Scientist: What surface of the target does this binder cover?

Colleague: The target is a CoA-binding protein from Bacteriovoracaceae, possibly just one domain of it. The binder, a nanobody, covers a patch of helices and neighbouring loops, where hydrophobic side chains lie beside a few charged ones.

Scientist: Here are the sequences, numbered sequentially along each chain rather than by an antibody scheme.

Target: MKVVVFGYSENPERYSNMAANLLHDYKHEVVTINPRQEEELKKINTTFHTLTLYVNPQISDKYQDLLLSSKPKRVIFNPGTENPALEKKFEAQGAEVVIGCTLVMLRTQQFD

Starting nanobody: EVQLVESGGGLVQAGGSLRLSCVASGITVSSHILAWYRQPPGNERDWVATIVLSYGFYADSVKGRFTVSRDNAKNTLYLQMNSLEPEDTATYYCWDLQSDIWGQGTLVTVSS

In silico complex, binder last:
Amino acid sequence: MKVVVFGYSENPERYSNMAANLLHDYKHEVVTINPRQEEELKKINTTFHTLTLYVNPQISDKYQDLLLSSKPKRVIFNPGTENPALEKKFEAQGAEVVIGCTLVMLRTQQFD
Amino acid sequence: EVQLVESGGGLVQAGGSLRLSCVASGITVSSHILAWYRQPPGNERDWVATIVLSYGFYADSVKGRFTVSRDNAKNTLYLQMNSLEPEDTATYYCWDLQSDIWGQGTLVTVSS
């Protein structure tokens, strides 16, 4: 499936980097967005299934309109990214909201 | 060199408790994604639990009975196993996602 990794880092020690690589190894189409590079925000203008968040709540609040307008079927809030208000907004759109870990879901066959 | 050494296995009666330890060297457990797997006699290795930051993730068969944790000062991963059942009989392994290194395992036998 097509997956957006929001909060991507080029640093291989960061979980968002590991998640992008593991998603690719599991044959998913991966779109990576580093929100500190504003030009990358345009990459969310695509049809995709899953949004996996690797940003703190201050950053997901800042971009909440962009994230909500992308209309994902599923949103994963990874450890440290919990944002209850945004979680409820995605649920109100009909998205499946997962409080979990993308790396664990992939390694335990819970991602598909 | 990364090393993971499990201990704490043994024979226990059904309904009992054990705590397994996995002492790490060559990595800092606080910054790694660490997991417990188990291999029942004559079967494949099954996922049990994973710790990410302060979050524990569990297989359905152990949820509510097992708890994964760590002690950063001792560089040690733990698995607290309560309400043990004969089906929990296995060799238990710790695993580090980043290094892909496994421990040698510790045997847990649960008698009826």
């Amino acid at each position: 499936m097509k997956v957006v990794v929001f909060g991507y880092s080029e640093n291989p020690e960061r979980y968002s980097n590991m998640a992008a690589n593991l998603l690719h190894d599991y044959k998913h189409e991966v779109v990576t967005i580093n929100p500190r590079q504003e030009e990358e925000l345009k990459k969310i203008n695509t049809t995709f299934h899953t949004l996996t968040l690797y940003v703190n709540p201050q950053i997901s609040d800042k971009y909440q309109d962009l994230l909500l307008s992308s209309k994902p079927k599923r949103v994963i809030f990874n450890p440290g990214t919990e944002n209850p208000a945004l979680e409820k907004k995605f649920e109100a759109q009909g998205a499946e909201v997962v409080i979990g870990c993308t790396l664990v879901m992939l390694r335990t066959q819970q991602f598909d | 060199e990364v090393q993971l050494v499990e201990s704490g296995g043994g024979l226990v009666q059904a309904g009992g408790s054990l705590r397994l330890s996995c002492v790490a060297s060559g990595i800092t457990v606080s910054s790694h994604i660490l997991a417990w797997y188990r291999q029942p006699p004559g079967n494949e290795r099954d996922w049990v639990a994973t710790i990410v930051l302060s979050y524990g993730f569990y297989a359905d068969s152990v949820k509510g009975r097992f708890t994964v944790s760590r002690d950063n000062a001792k560089n040690t991963l733990y698995l607290q196993m309560n309400s043990l059942e004969p089906e929990d009989t296995a060799t238990y392994y710790c695993w580090d996602l980043q290094s892909d290194i496994w421990g040698q395992g510790t045997l847990v036998t649960v008698s009826s």

What are the effects of the substitutions based on?

Colleague: Each rests on a computer model's assessment of the interface, so structures and outcomes alike are predicted, not measured. Every variant is built on the current lead and compared with it, beginning with the starting nanobody.

Scientist: What happens with I33M in CDR1 together with Y55F in CDR2?

Colleague: The pair gives a predicted loss. In the starting nanobody, I33 rests against the target's Y15 and L103, while Y55 lies against target P79 and E82 and hydrogen-bonds to E82. Phenylalanine lacks the hydroxyl for that bond, which may matter. But the variant cannot be placed reliably on the target, and the two effects cannot be separated.

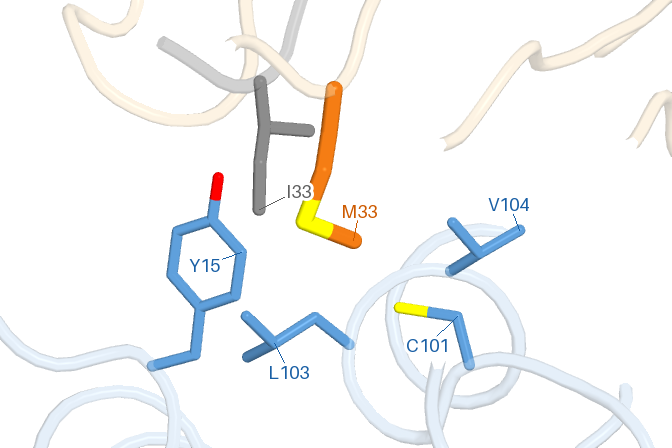
I33M is shown near target Y15, C101, L103 and V104, with the old side chain gray, the new one orange and target residues blue. Each close-up shows one of several predicted models, with close polar atoms joined by dashes; only those that persist from model to model count as bonds in the text.

Scientist: And L97F, in CDR3?

Colleague: That is predicted to strengthen binding greatly. The binder's leucine only grazes target R107, whereas phenylalanine packs against L22, L103 and R107. The larger ring probably reaches a hydrophobic patch that leucine leaves uncovered, and its flat face suits an arginine side chain. This variant becomes the current lead.

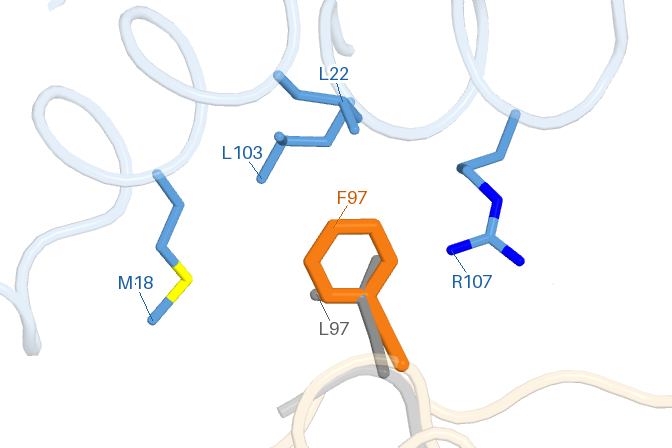
L97F is shown with target M18, L22, L103 and R107.

Scientist: What about F97I at the same position?

Colleague: It underperforms in silico by a wide margin, and no dependable binding arrangement emerges. Isoleucine is hydrophobic too, but it is smaller and branches near the backbone. Like leucine, it presumably cannot span target L22, L103 and R107 as the ring does. F97 stays.

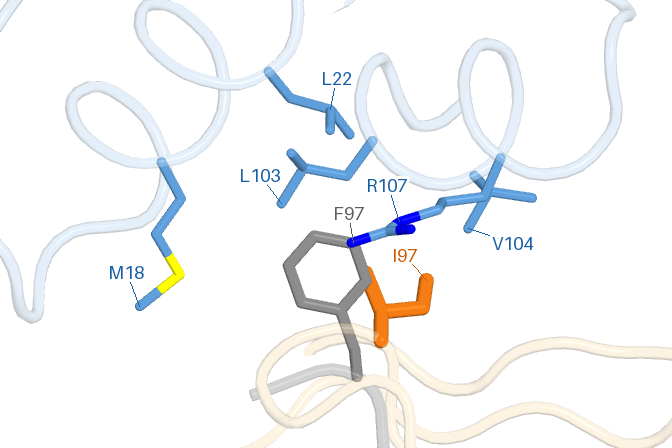
F97I appears beside target M18, L22, L103, V104 and R107.

Scientist: How does F57G in CDR2 fare?

Colleague: The modelled interaction gets much weaker. The binder's F57 covers target P79, G100, C101 and V104, bridging loops and a helix. Glycine removes that whole side chain and makes the backbone more flexible. The model no longer settles on a complex, which suggests the ring is an anchor.

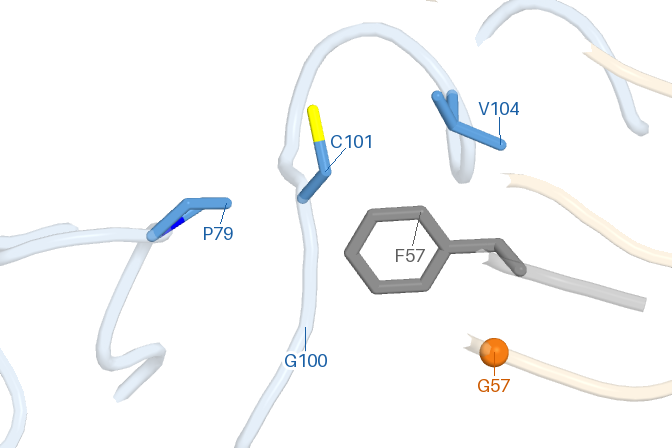
F57G is drawn with target P79, G100, C101 and V104.

Scientist: Back in CDR1, what does I33V do?

Colleague: It brings a large predicted loss. Valine is just one carbon smaller than isoleucine, yet the binder's placement becomes uncertain. It may be too short to keep the packing against target Y15 and L103, so the lead retains I33.

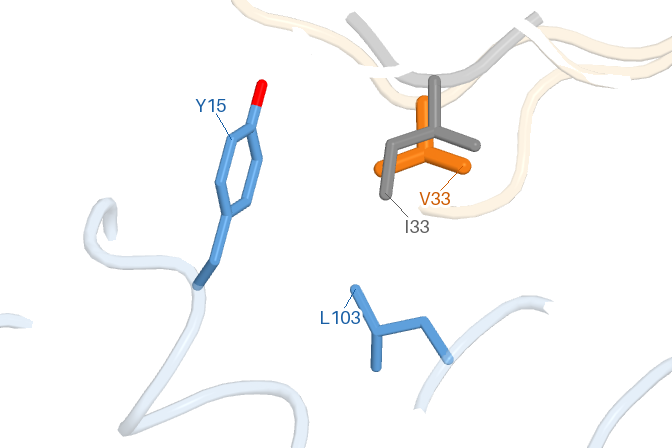
I33V is shown next to target Y15 and L103.

Scientist: And W95S in CDR3?

Colleague: That is expected to hurt. The binder's tryptophan lies against target R107, and serine makes no lasting contact. Nearby, binder F97 gains a backbone hydrogen bond to R107 but loses its packing on L22 and L103. I infer that W95 both covers the arginine and helps position F97, and that the new bond does not make up the difference.

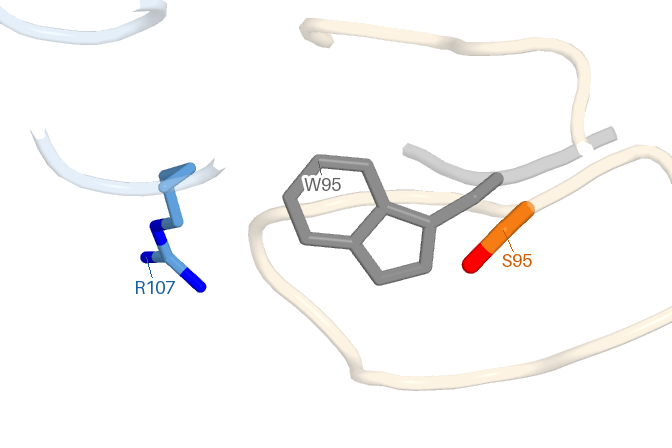
W95S is shown with target R107.

Scientist: What comes of I33F?

Colleague: It is predicted to weaken binding sharply. Isoleucine fits against target Y15 and L103, while with phenylalanine the model finds no trustworthy fit. A broad, rigid ring may crowd this spot, so what helps at binder position 97 does not transfer here.

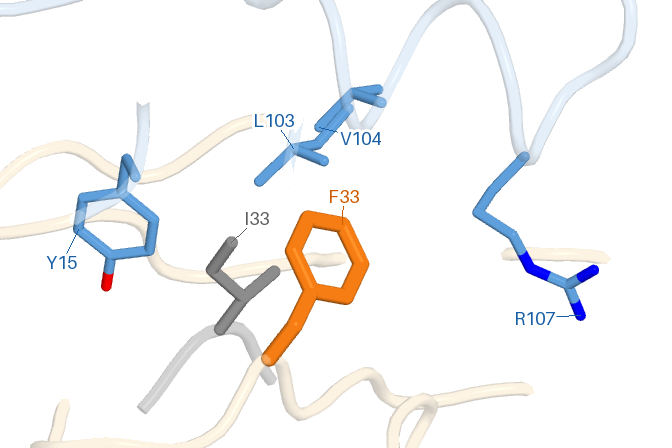
I33F appears with target Y15, L103, V104 and R107.

Scientist: Suppose CDR2 takes both Y55H and F57V?

Colleague: Together they underperform heavily in silico. In the current lead, Y55 packs against target P79 and E82 and hydrogen-bonds to both E82 and the G80 backbone, while F57 covers the adjoining surface. Histidine has less reach than tyrosine, and valine less area than phenylalanine. Either could be responsible, and the complex is too uncertain to show what they touch.

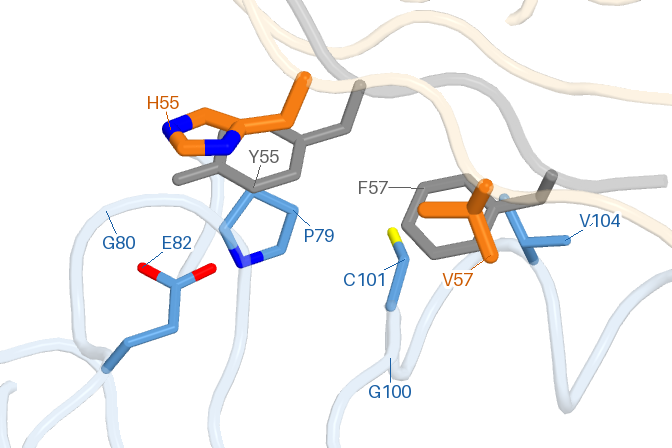
Y55H and F57V are drawn with target P79, G80, E82, G100, C101 and V104.

Scientist: What about V52A, also in CDR2?

Colleague: The predicted loss is large. The binder's V52 nestles among target Y15, P79 and C101. Alanine has two fewer methyl groups and probably leaves a gap between them, although there is no reliable structure to confirm that.

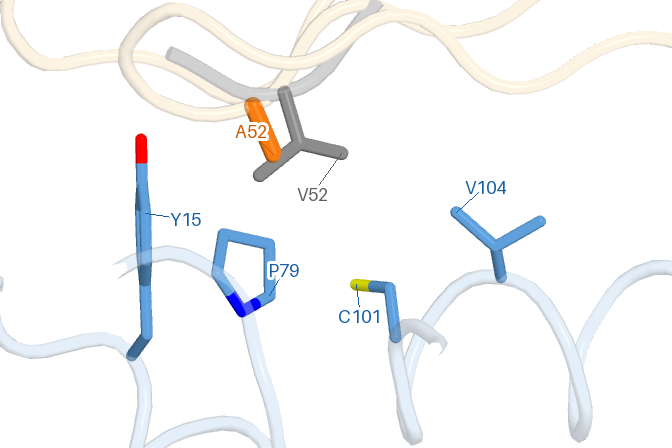
V52A is shown among target Y15, P79, C101 and V104.

Scientist: And L53M, next door?

Colleague: The modelled interaction gets stronger. Leucine touches only target Y15, and methionine keeps that contact while adding P79. Its longer, unbranched side chain seems able to bridge the two rings. M53 joins F97 in the current lead.

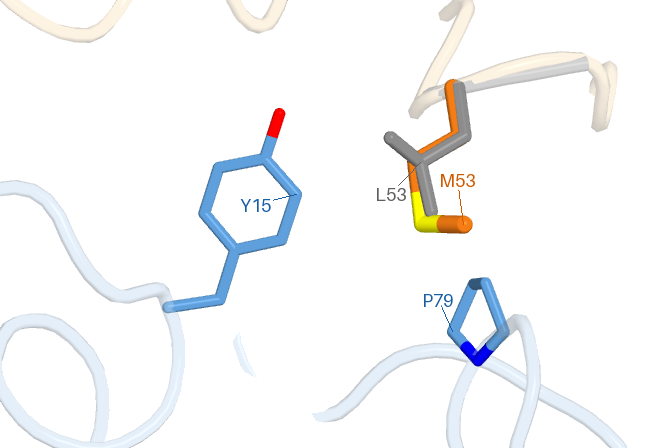
L53M is shown with target Y15 and P79.

Scientist: How does F57Q turn out?

Colleague: It is expected to hurt a great deal. Glutamine hydrogen-bonds to target E82 and the backbones of F77 and C101, and packs against P79, I99 and G100, but gives up the ring's packing on C101 and V104. The whole binder shifts. Its Y37 now packs against and hydrogen-bonds to target T108, and its Y55 packs against G80. Meanwhile framework W47 leaves target V104 and T108, and CDR2 residue T50 leaves V104. The new polar bonds apparently cannot replace the hydrophobic cover around V104.

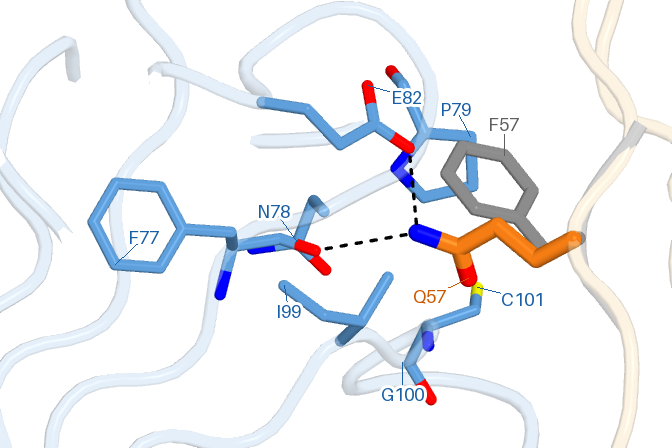
F57Q is shown with target F77, N78, P79, E82, I99, G100 and C101, with the old binder laid onto the new pose.

Scientist: What does I33L give?

Colleague: A large predicted loss, with no well-defined complex. Leucine has the same atoms as isoleucine but branches one carbon farther out. That suggests the space beside target Y15 and L103 is sensitive to shape as well as size.

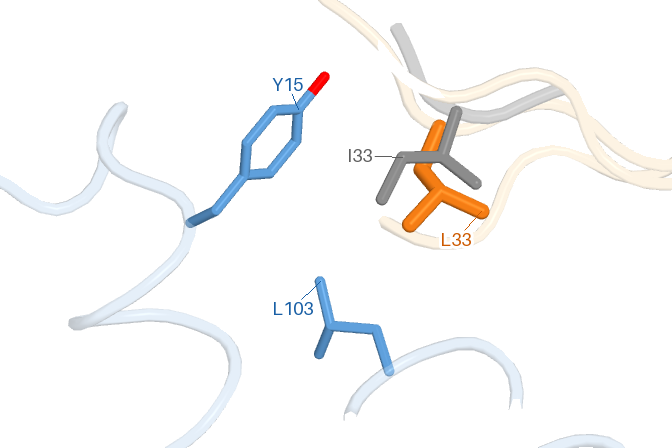
I33L appears beside target Y15 and L103.

Scientist: And I33W?

Colleague: The modelled interaction gets far weaker, and the binder's position is again unresolved. Tryptophan is bulkier even than phenylalanine, and probably cannot fit where isoleucine meets target Y15 and L103.

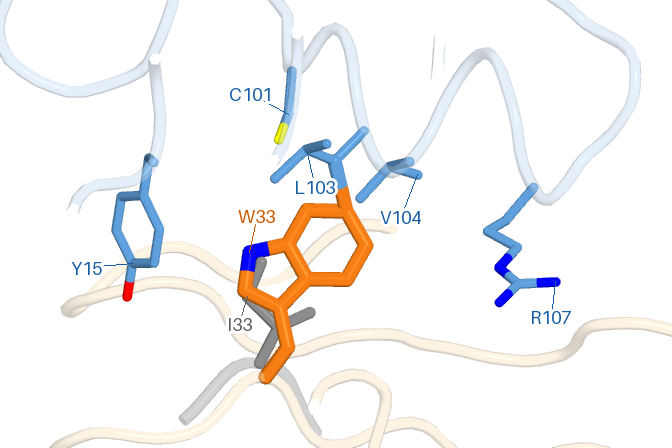
I33W is drawn with target Y15, C101, L103, V104 and R107.

Scientist: What if I33M is paired with S54D in CDR2?

Colleague: That pair outperforms the current lead in silico, and both substitutions are carried forward. Binder position 33 trades target Y15 for V104 while keeping L103, perhaps because methionine can bend where branched or aromatic side chains cannot. Neither serine nor aspartate at position 54 holds a contact with the target. Elsewhere, binder F97 picks up target M18 and binder V52 loses P79.

Scientist: Can the gain be assigned to methionine?

Colleague: No, because neither substitution appears alone, and aspartate could act through charge or loop shape. Methionine can evidently be accommodated, which casts suspicion on Y55F in the earlier pair, although the rest of the binder differs too.

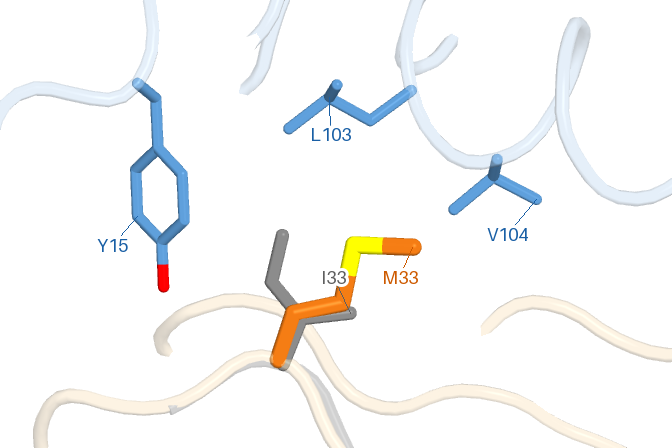
I33M is shown with target Y15, L103 and V104.

Scientist: How about V29L in CDR1?

Colleague: It is predicted to weaken binding. Neither valine nor leucine makes a stable contact with the target, and binder V52 even regains target P79. The contacts do not explain this loss. The lead keeps V29.

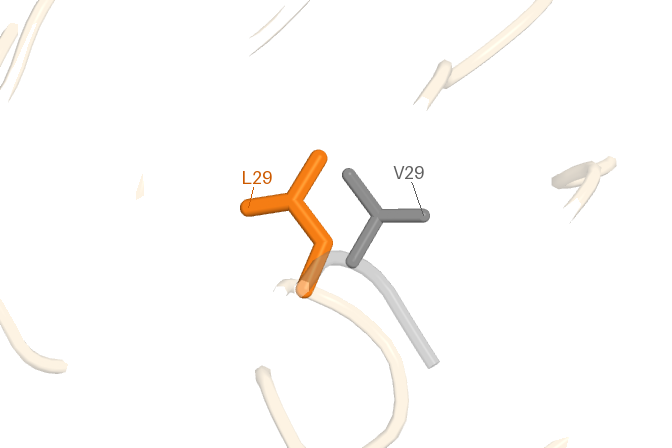
V29L is shown with no target residue close enough to be drawn.

Scientist: What happens with F57L and F97S together?

Colleague: They bring a large predicted loss and leave the docking uncertain. The binder gives up one ring over target P79, G100, C101 and V104, and another over M18, L22, L103 and R107. Leucine offers less surface, and serine is small and polar. The result fits the other replacements of these rings, but does not reveal each one's share.

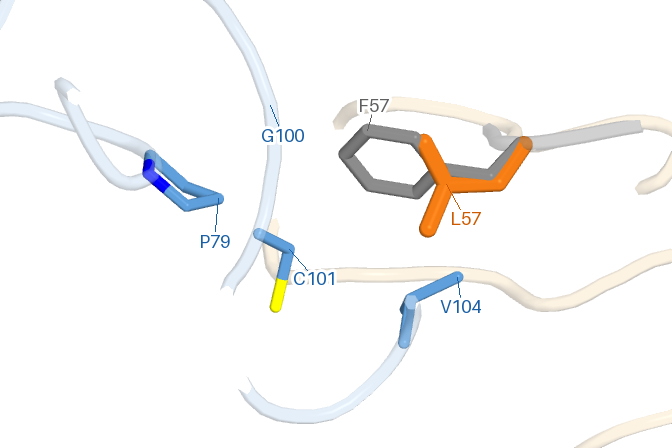
F57L is shown with target P79, G100, C101 and V104, with the variant laid onto the earlier design's pose.

Scientist: And M33W with F57V?

Colleague: This variant underperforms badly in silico, with no credible placement. Tryptophan may crowd the spot where methionine meets target L103 and V104, while valine probably covers too little of the surface under F57. Both positions have already proved sensitive in the predictions, so neither can be singled out.

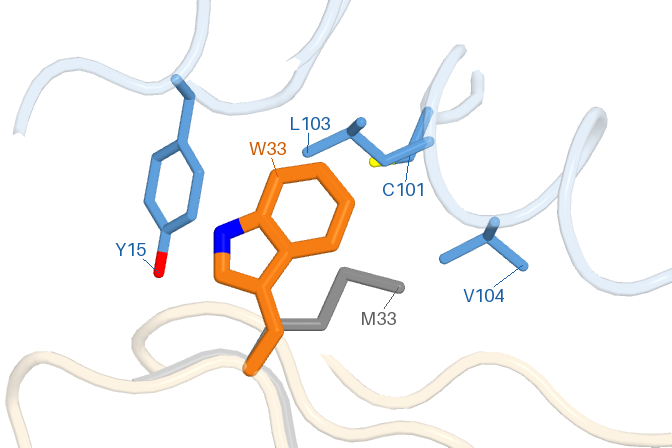
M33W is shown with target Y15, C101, L103 and V104, with the variant laid onto the earlier design's pose.

Scientist: Which design comes out best overall?

Colleague: The one carrying I33M, L53M, S54D and L97F. It shows a large predicted gain over the starting nanobody, and its interface is modelled with confidence, including a hydrogen bond from the backbone of binder S31 to target Y15.

Final nanobody: EVQLVESGGGLVQAGGSLRLSCVASGITVSSHMLAWYRQPPGNERDWVATIVMDYGFYADSVKGRFTVSRDNAKNTLYLQMNSLEPEDTATYYCWDFQSDIWGQGTLVTVSS

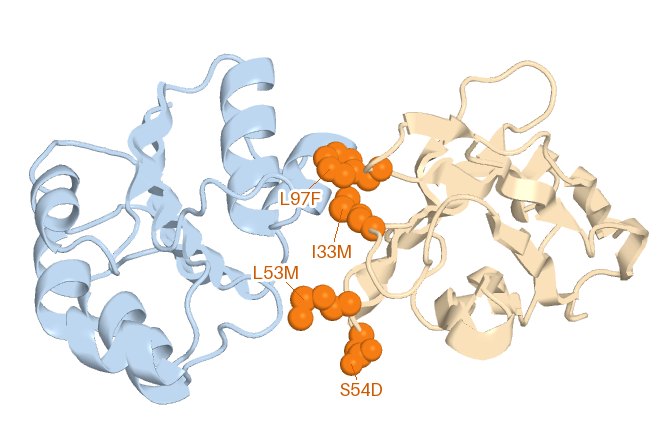
The whole final complex is shown with the target pale blue, the binder pale orange and the side chains that differ from the start as orange spheres.

Scientist: So what does this target want from a binder?

Colleague: The predictions favor close hydrophobic packing anchored by aromatic rings. Binder F97 covers target M18, L22, L103 and R107, supported by W95 against R107. Binder F57 covers P79, G100, C101 and V104, with W47 and T50 also enclosing V104. Around target Y15, the predictions favor valine at binder position 52 and a flexible methionine at 53 that also reaches P79. Tyrosine at 55 supplies hydrogen bonds to target E82 and the G80 backbone, though its importance is never tested alone. Position 33, against target L103, suits isoleucine or, in combination with D54, methionine.

The predictions disfavor valine, leucine or an aromatic ring at 33, a smaller side chain at 52, 95 or 97, and leucine at 29. They also disfavor giving up the ring at 57, even in exchange for new hydrogen bonds.